# Mutating a minibinder against GreA

The surface covered by this binder lies on transcription elongation factor GreA from Buchnera aphidicola subsp. Acyrthosiphon pisum. It takes in the N-terminal tail and a neighboring patch of loops and strands, rich in isoleucine and dotted with polar and charged side chains.

Target sequence: MINLIPMTVRGAEKLRRELKKLKSINRPRIIAAIAEAREHGDLKENAEYHSAREEQSFCEGRIKEIELKLSNSQIIDVTKISNNGRVIFGSTVSILNIKNNEKFTYRIVGDDESDFKKNLISINSPIARGLIGKEINDVVIICTPGGDVEYKILKINYI

Starting binder: GMSKEEVLEEAKRIAKKIIKKFDDGEISKEEAMEEAFQEIYNLFKELGLSEAKAYFITLGLHLEEKAPKLNAKELVEEFDKLLEDVISQI

The 90-residue binder met this surface mainly through helix 3, with further contacts from helices 2 and 4. All structures and binding changes here are a model's predictions, not measurements. Each mutant was made from the best binder so far, called the parent sequence.

1. D85E lengthened a helix 4 aspartate that formed a salt bridge with target R86. Predicted binding was weaker, and the mutation was dropped. The model could not place the binder reliably. Since the charge was unchanged, side-chain length may matter here.

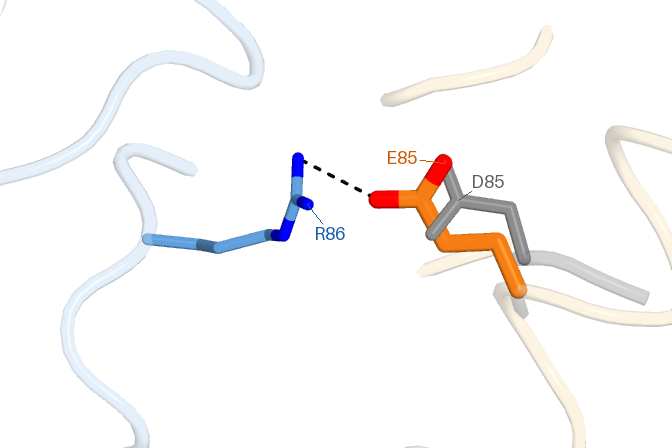
D85E beside target R86, with the old side chain in gray, the new one in orange and the target in blue. These views use one predicted model apiece and draw its polar contacts as dashes; the text counts only contacts that most of the models share.

2. Y55L, I57F and T58S changed helix 3. Binder Y55 had touched target R86, I88 and Y158; I57 had lain against target M1, L4, P6, Q74 and I76; and T58 had met target I88, F89 and I132. The mutant came out behind in the prediction. The binder shifted, L55 lacked the hydrogen bond to target Y158, and binder Y41 lost its packing. No single mutation could be blamed.

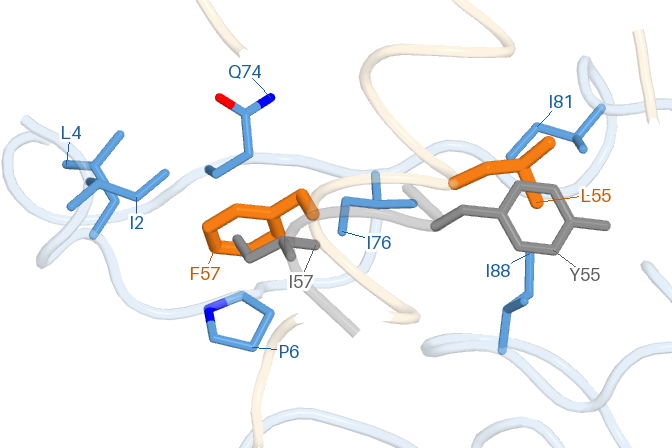
I57F and Y55L among target I2, P6, Q74, I76, I81 and I88.

3. I57L reshaped the side chain lying against the target's tail, Q74 and I76, while L59M replaced a leucine that grazed target R86 and G133. The pair was predicted to be very damaging. No dependable complex emerged, leaving the cause unclear.

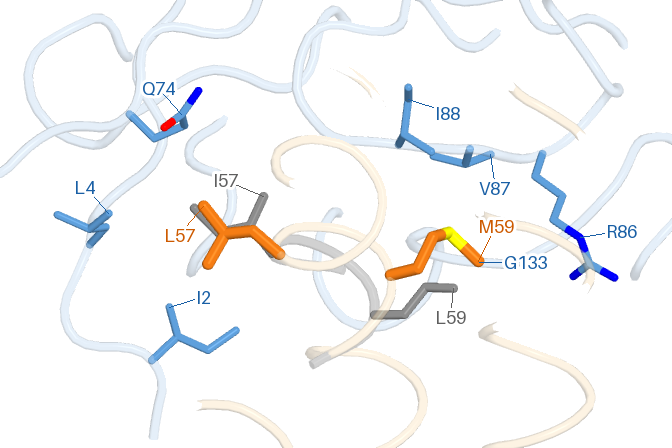
I57L and L59M with target L4, Q74, R86, I88 and G133.

4. T58S, now alone, removed a methyl group from a residue that nestled against target I88 and I132 and hydrogen-bonded to the backbone of target F89. Predicted binding was much stronger, and this became the parent sequence. Serine kept the same contacts, so they do not explain the gain. Perhaps the site is tight, and the hydroxyl sits more comfortably without the methyl.

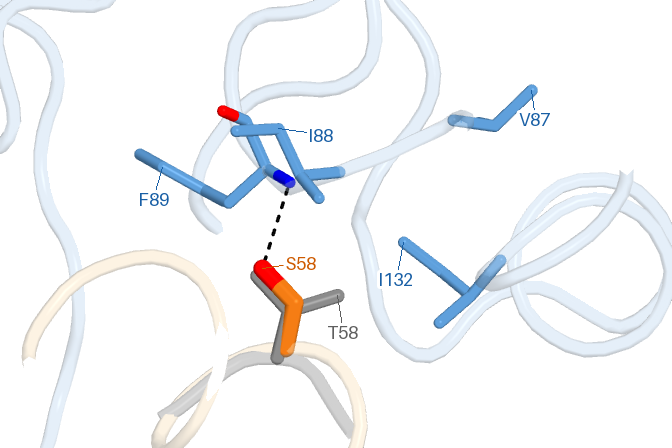
T58S against target V87, I88, F89 and I132.

5. L59N and L61M replaced leucines that rested on target R86 and on target M1 and I123, respectively. Together they were expected to hurt badly. Binder N59 only brushed the target, M61 traded target M1 for N124, and binder Y55 lost its hydrogen bond to target Y158. Poorer nonpolar packing along helix 3 is a plausible cause.

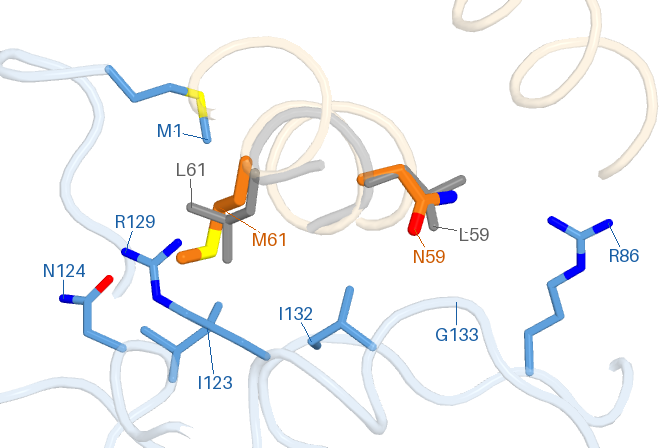
L61M and L59N near target M1, R86, I123, N124 and I132.

6. L47E put a charge at a helix 2 position with no lasting target contact. It was predicted to be tolerated, with no real change, and was not kept. The glutamate also stayed off the target, probably explaining the indifference.

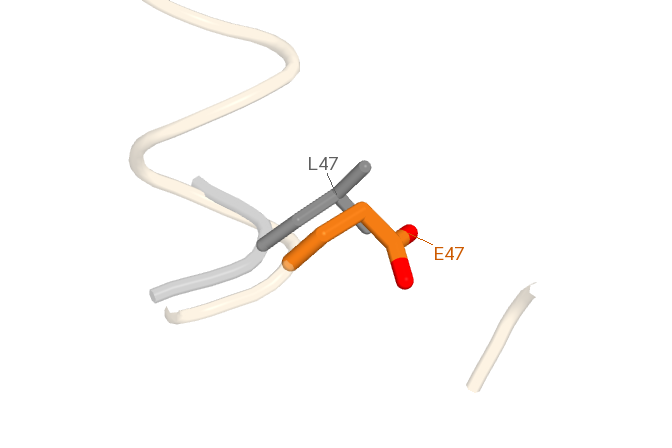
L47E, with no target residue near enough to draw.

7. S58F put an aromatic ring in place of the serine that touched target I88 and I132 and bonded to the target's F89 backbone. Predicted binding was far weaker. The binder found no convincing placement. Phenylalanine has no hydroxyl for that hydrogen bond and is probably too large for the site.

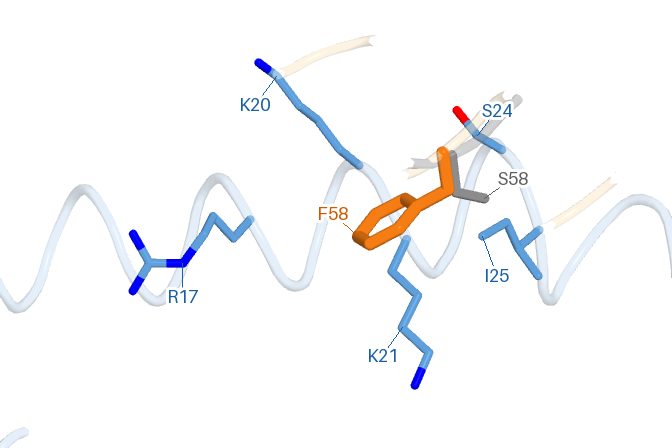
S58F with target R17, K20, K21, S24 and I25, the parent overlaid on the mutant's pose.

8. G60L added a side chain where a helix 3 glycine just reached target M1. This mutant fell far behind in the prediction. Its position on the target was uncertain, but leucine may have crowded the target's tail or the binder's own helices.

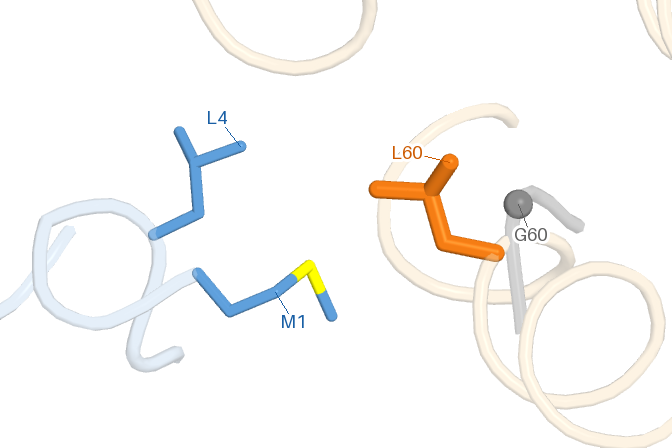
G60L next to target M1 and L4.

9. I18V, I57L and Q89E came together. Binder I18 made no regular target contact, I57 now touched target L4 and P6, and Q89 hydrogen-bonded through its backbone to target N84. The mutant came out slightly ahead in the prediction and became the parent sequence. V18 stayed off the interface, L57 lay against target L4, Q74 and I76, and E89 added a side-chain hydrogen bond to target N84 and a salt bridge to target R86. Either interface change might have helped. The result also casts suspicion on L59M in mutant 3, although the parent sequence differed there.

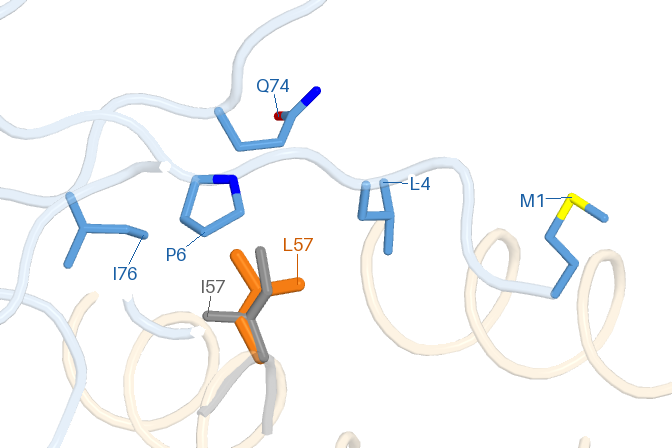
I57L among target M1, L4, P6, Q74 and I76.

10. S58W placed the largest side chain where serine met target I88, I132 and the F89 backbone. The swap was predicted to be severely damaging. As with phenylalanine, the model settled on no clear complex, which fits a site with room only for something small.

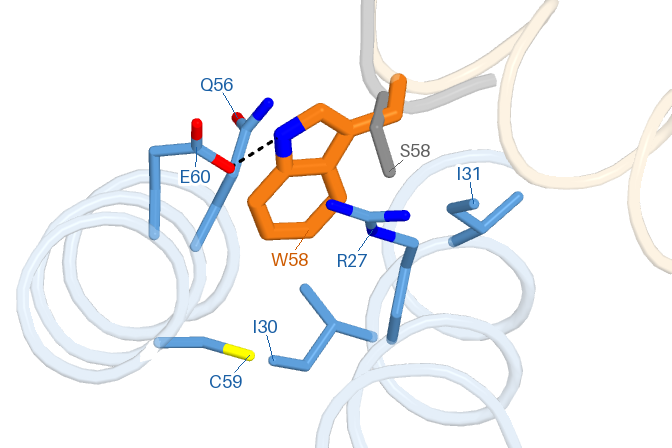
S58W with target R27, I30, I31, Q56, C59 and E60, the parent overlaid on the mutant's pose.

11. H62Y and E65V replaced a histidine that touched target I132 and bonded to its backbone, and a glutamate paired with target R129. Predicted binding dropped sharply. No reliable structure resulted. Valine cannot form the salt bridge and tyrosine may be too bulky, but their effects could not be separated.

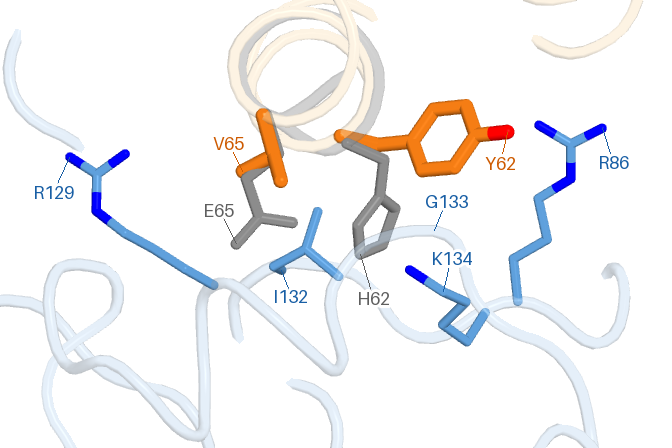
H62Y and E65V with target R86, R129, I132 and K134, the parent overlaid on the mutant's pose.

12. Y55L, this time by itself, removed the ring that lay on target R86 and I88 and hydrogen-bonded to target Y158. It was expected to hurt a great deal. Of those partners leucine kept only I88, and binder E65 and E89 lost their links to target R129 and N84. Tyrosine's combination of a broad ring and a polar tip probably steadies this part of the interface.

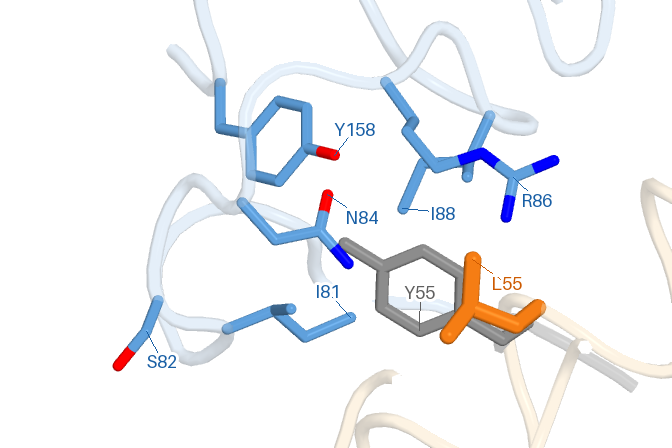
Y55L among target I81, N84, R86, I88 and Y158.

13. E34K reversed a charge that skimmed target M1, and E89Q restored glutamine where glutamate had engaged target N84 and R86. The pair was predicted to be slightly advantageous and was carried forward. K34 only grazed target N3, and Q89 kept just the backbone bond to target N84, so the contacts offer no clear explanation.

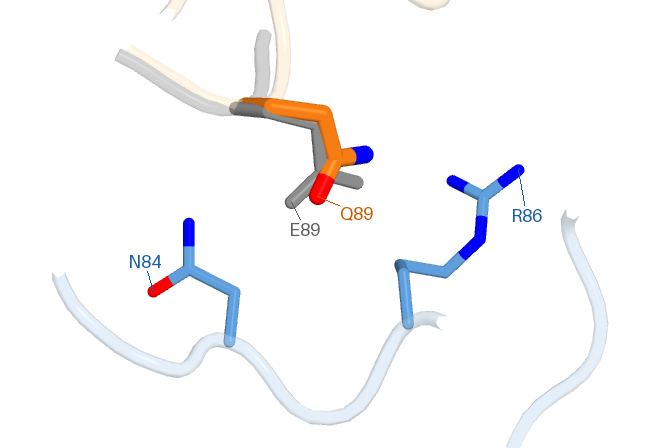
E89Q beside target N84 and R86.

14. M33I, S58N and D85N altered a methionine with no stable target contact, the serine bonded to target F89, and the aspartate paired with target R86. Predicted binding was much weaker. The model could not dock the mutant with confidence. Extra bulk at binder position 58 and lost charge at 85 are both reasonable suspects.

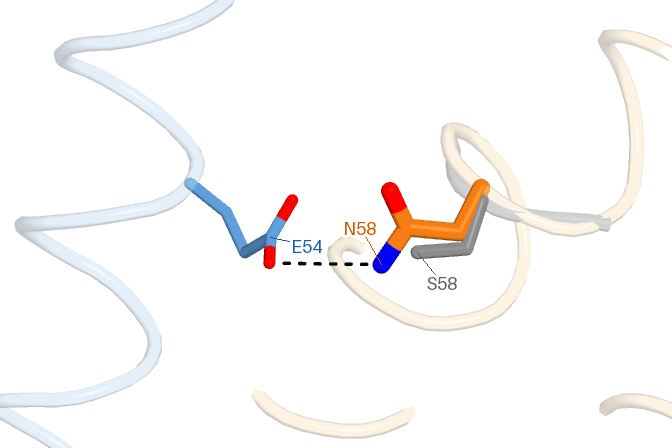
S58N with target E54, the parent overlaid on the mutant's pose.

15. K34Y replaced the helix 2 lysine that lightly touched target N3. It came out ahead in the prediction and joined the parent sequence. Y34 hydrogen-bonded to target N3 through its own backbone, so the ring may have helped indirectly, by changing how helix 2 met the tail.

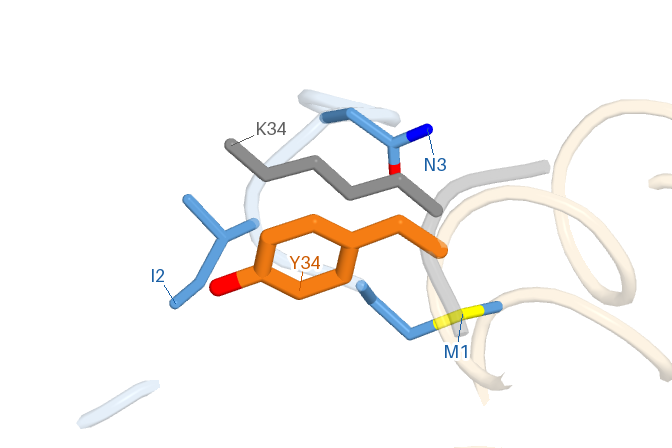
K34Y beside target M1, I2 and N3.

16. Y34Q, E51K and Y55M were combined. Binder Y34 had bonded to target N3, E51 had touched target I81 and bonded to S82, and Y55 had contacted target I81, R86, I88 and Y158. The set was predicted to be highly damaging. The binder moved, leaving Q34 on target M1, K51 on target K80 and M55 on target N84 and I88, all without their former hydrogen bonds. Losing binder Y55 may have contributed, as in mutant 12, as may setting one lysine against another.

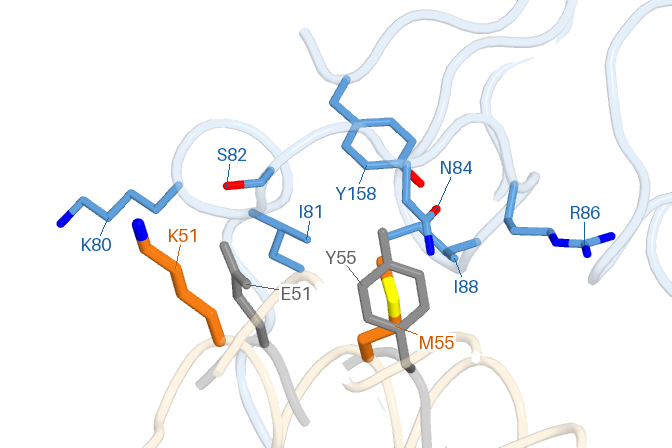
Y55M and E51K with target K80, I81, S82, N84, I88 and Y158.

17. H62L exchanged the histidine bonded to the backbone of target I132 for a nonpolar residue. Predicted binding was about the same, and the parent sequence stood. Leucine leaned against target I132 instead, suggesting that packing can substitute for this hydrogen bond.

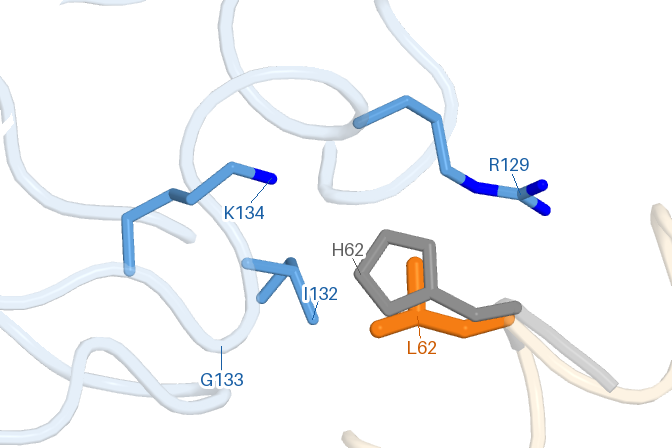
H62L near target R129, I132, G133 and K134.

18. I19M changed a helix 1 residue away from the interface, and Q89E again replaced the glutamine bonded to target N84. The mutant came out level in the prediction and was not adopted. E89 regained the salt bridge to target R86, but binder E51, Y55 and E65 lost polar contacts, possibly cancelling any benefit.

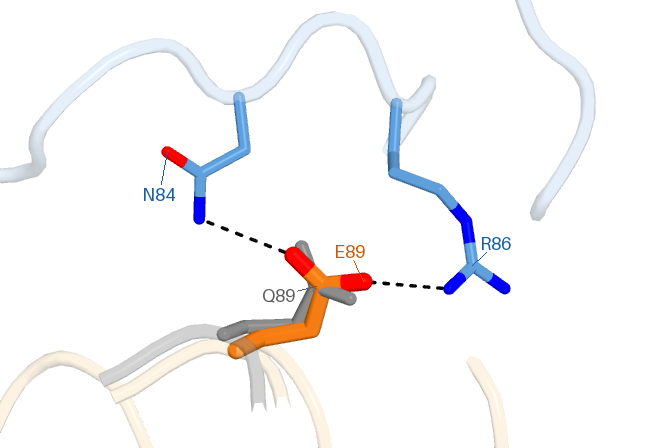
Q89E beside target N84 and R86.

19. Y41W, F56Y and H62V were made together. Binder Y41 had rested on target L4 and Q74 and hydrogen-bonded to the latter, F56 had brushed target M1, and H62 had bonded to target I132. Predicted binding was weaker, and the mutations were discarded. W41 kept the packing but lost the hydrogen bond, Y56 remained marginal, and V62 scarcely reached target I132. The losses at binder positions 41 or 62 could account for the result.

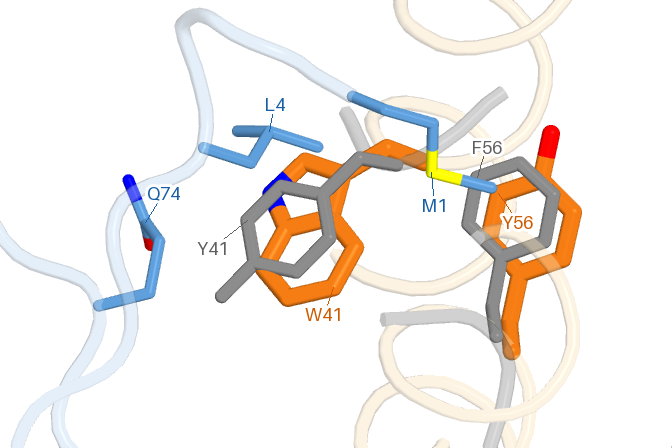
Y41W and F56Y with target M1, L4 and Q74.

The best design was mutant 15, carrying I18V, E34Y, I57L and T58S relative to the start. Its predicted binding was far stronger than the starting binder's, and its interface was modelled with confidence.

Final binder: GMSKEEVLEEAKRIAKKVIKKFDDGEISKEEAMYEAFQEIYNLFKELGLSEAKAYFLSLGLHLEEKAPKLNAKELVEEFDKLLEDVISQI

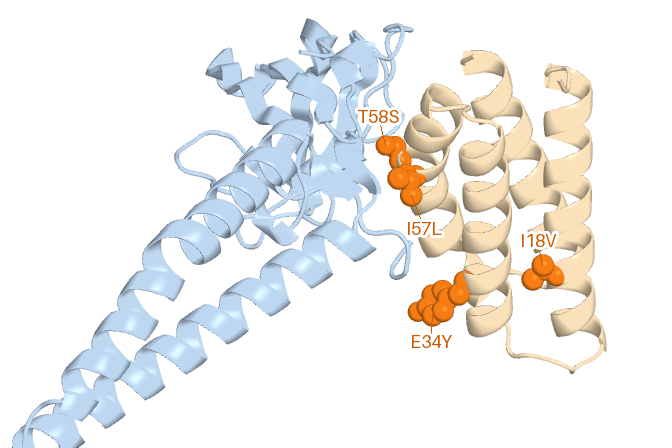
The final complex, with the target in pale blue, the binder in pale orange and the side chains at I18V, E34Y, I57L and T58S as orange spheres.

For this face of GreA, the predictions favor a helix that combines close nonpolar packing with well-placed hydrogen bonds. The clearest preferences are a small serine at binder position 58, reaching the target's F89 backbone beside I88 and I132, and a tyrosine at 55, spanning target I81, R86 and I88 and bonding to Y158. Binder leucines 57 and 61 cover the target's tail, I76 and I123, though neither position was varied alone.

Around that center, the predictions favor binder tyrosine 34 near target N3 and aspartate over glutamate at binder 85, opposite target R86. Binder Y41, E51 and E65 supply polar partners for target Q74, S82 and R129, but were changed only in combinations. Binder position 62 accepts histidine or leucine, and 89 appears to accept glutamine or glutamate. The main things to avoid are bulk at binder positions 58 and 60 and the loss of tyrosine at 55.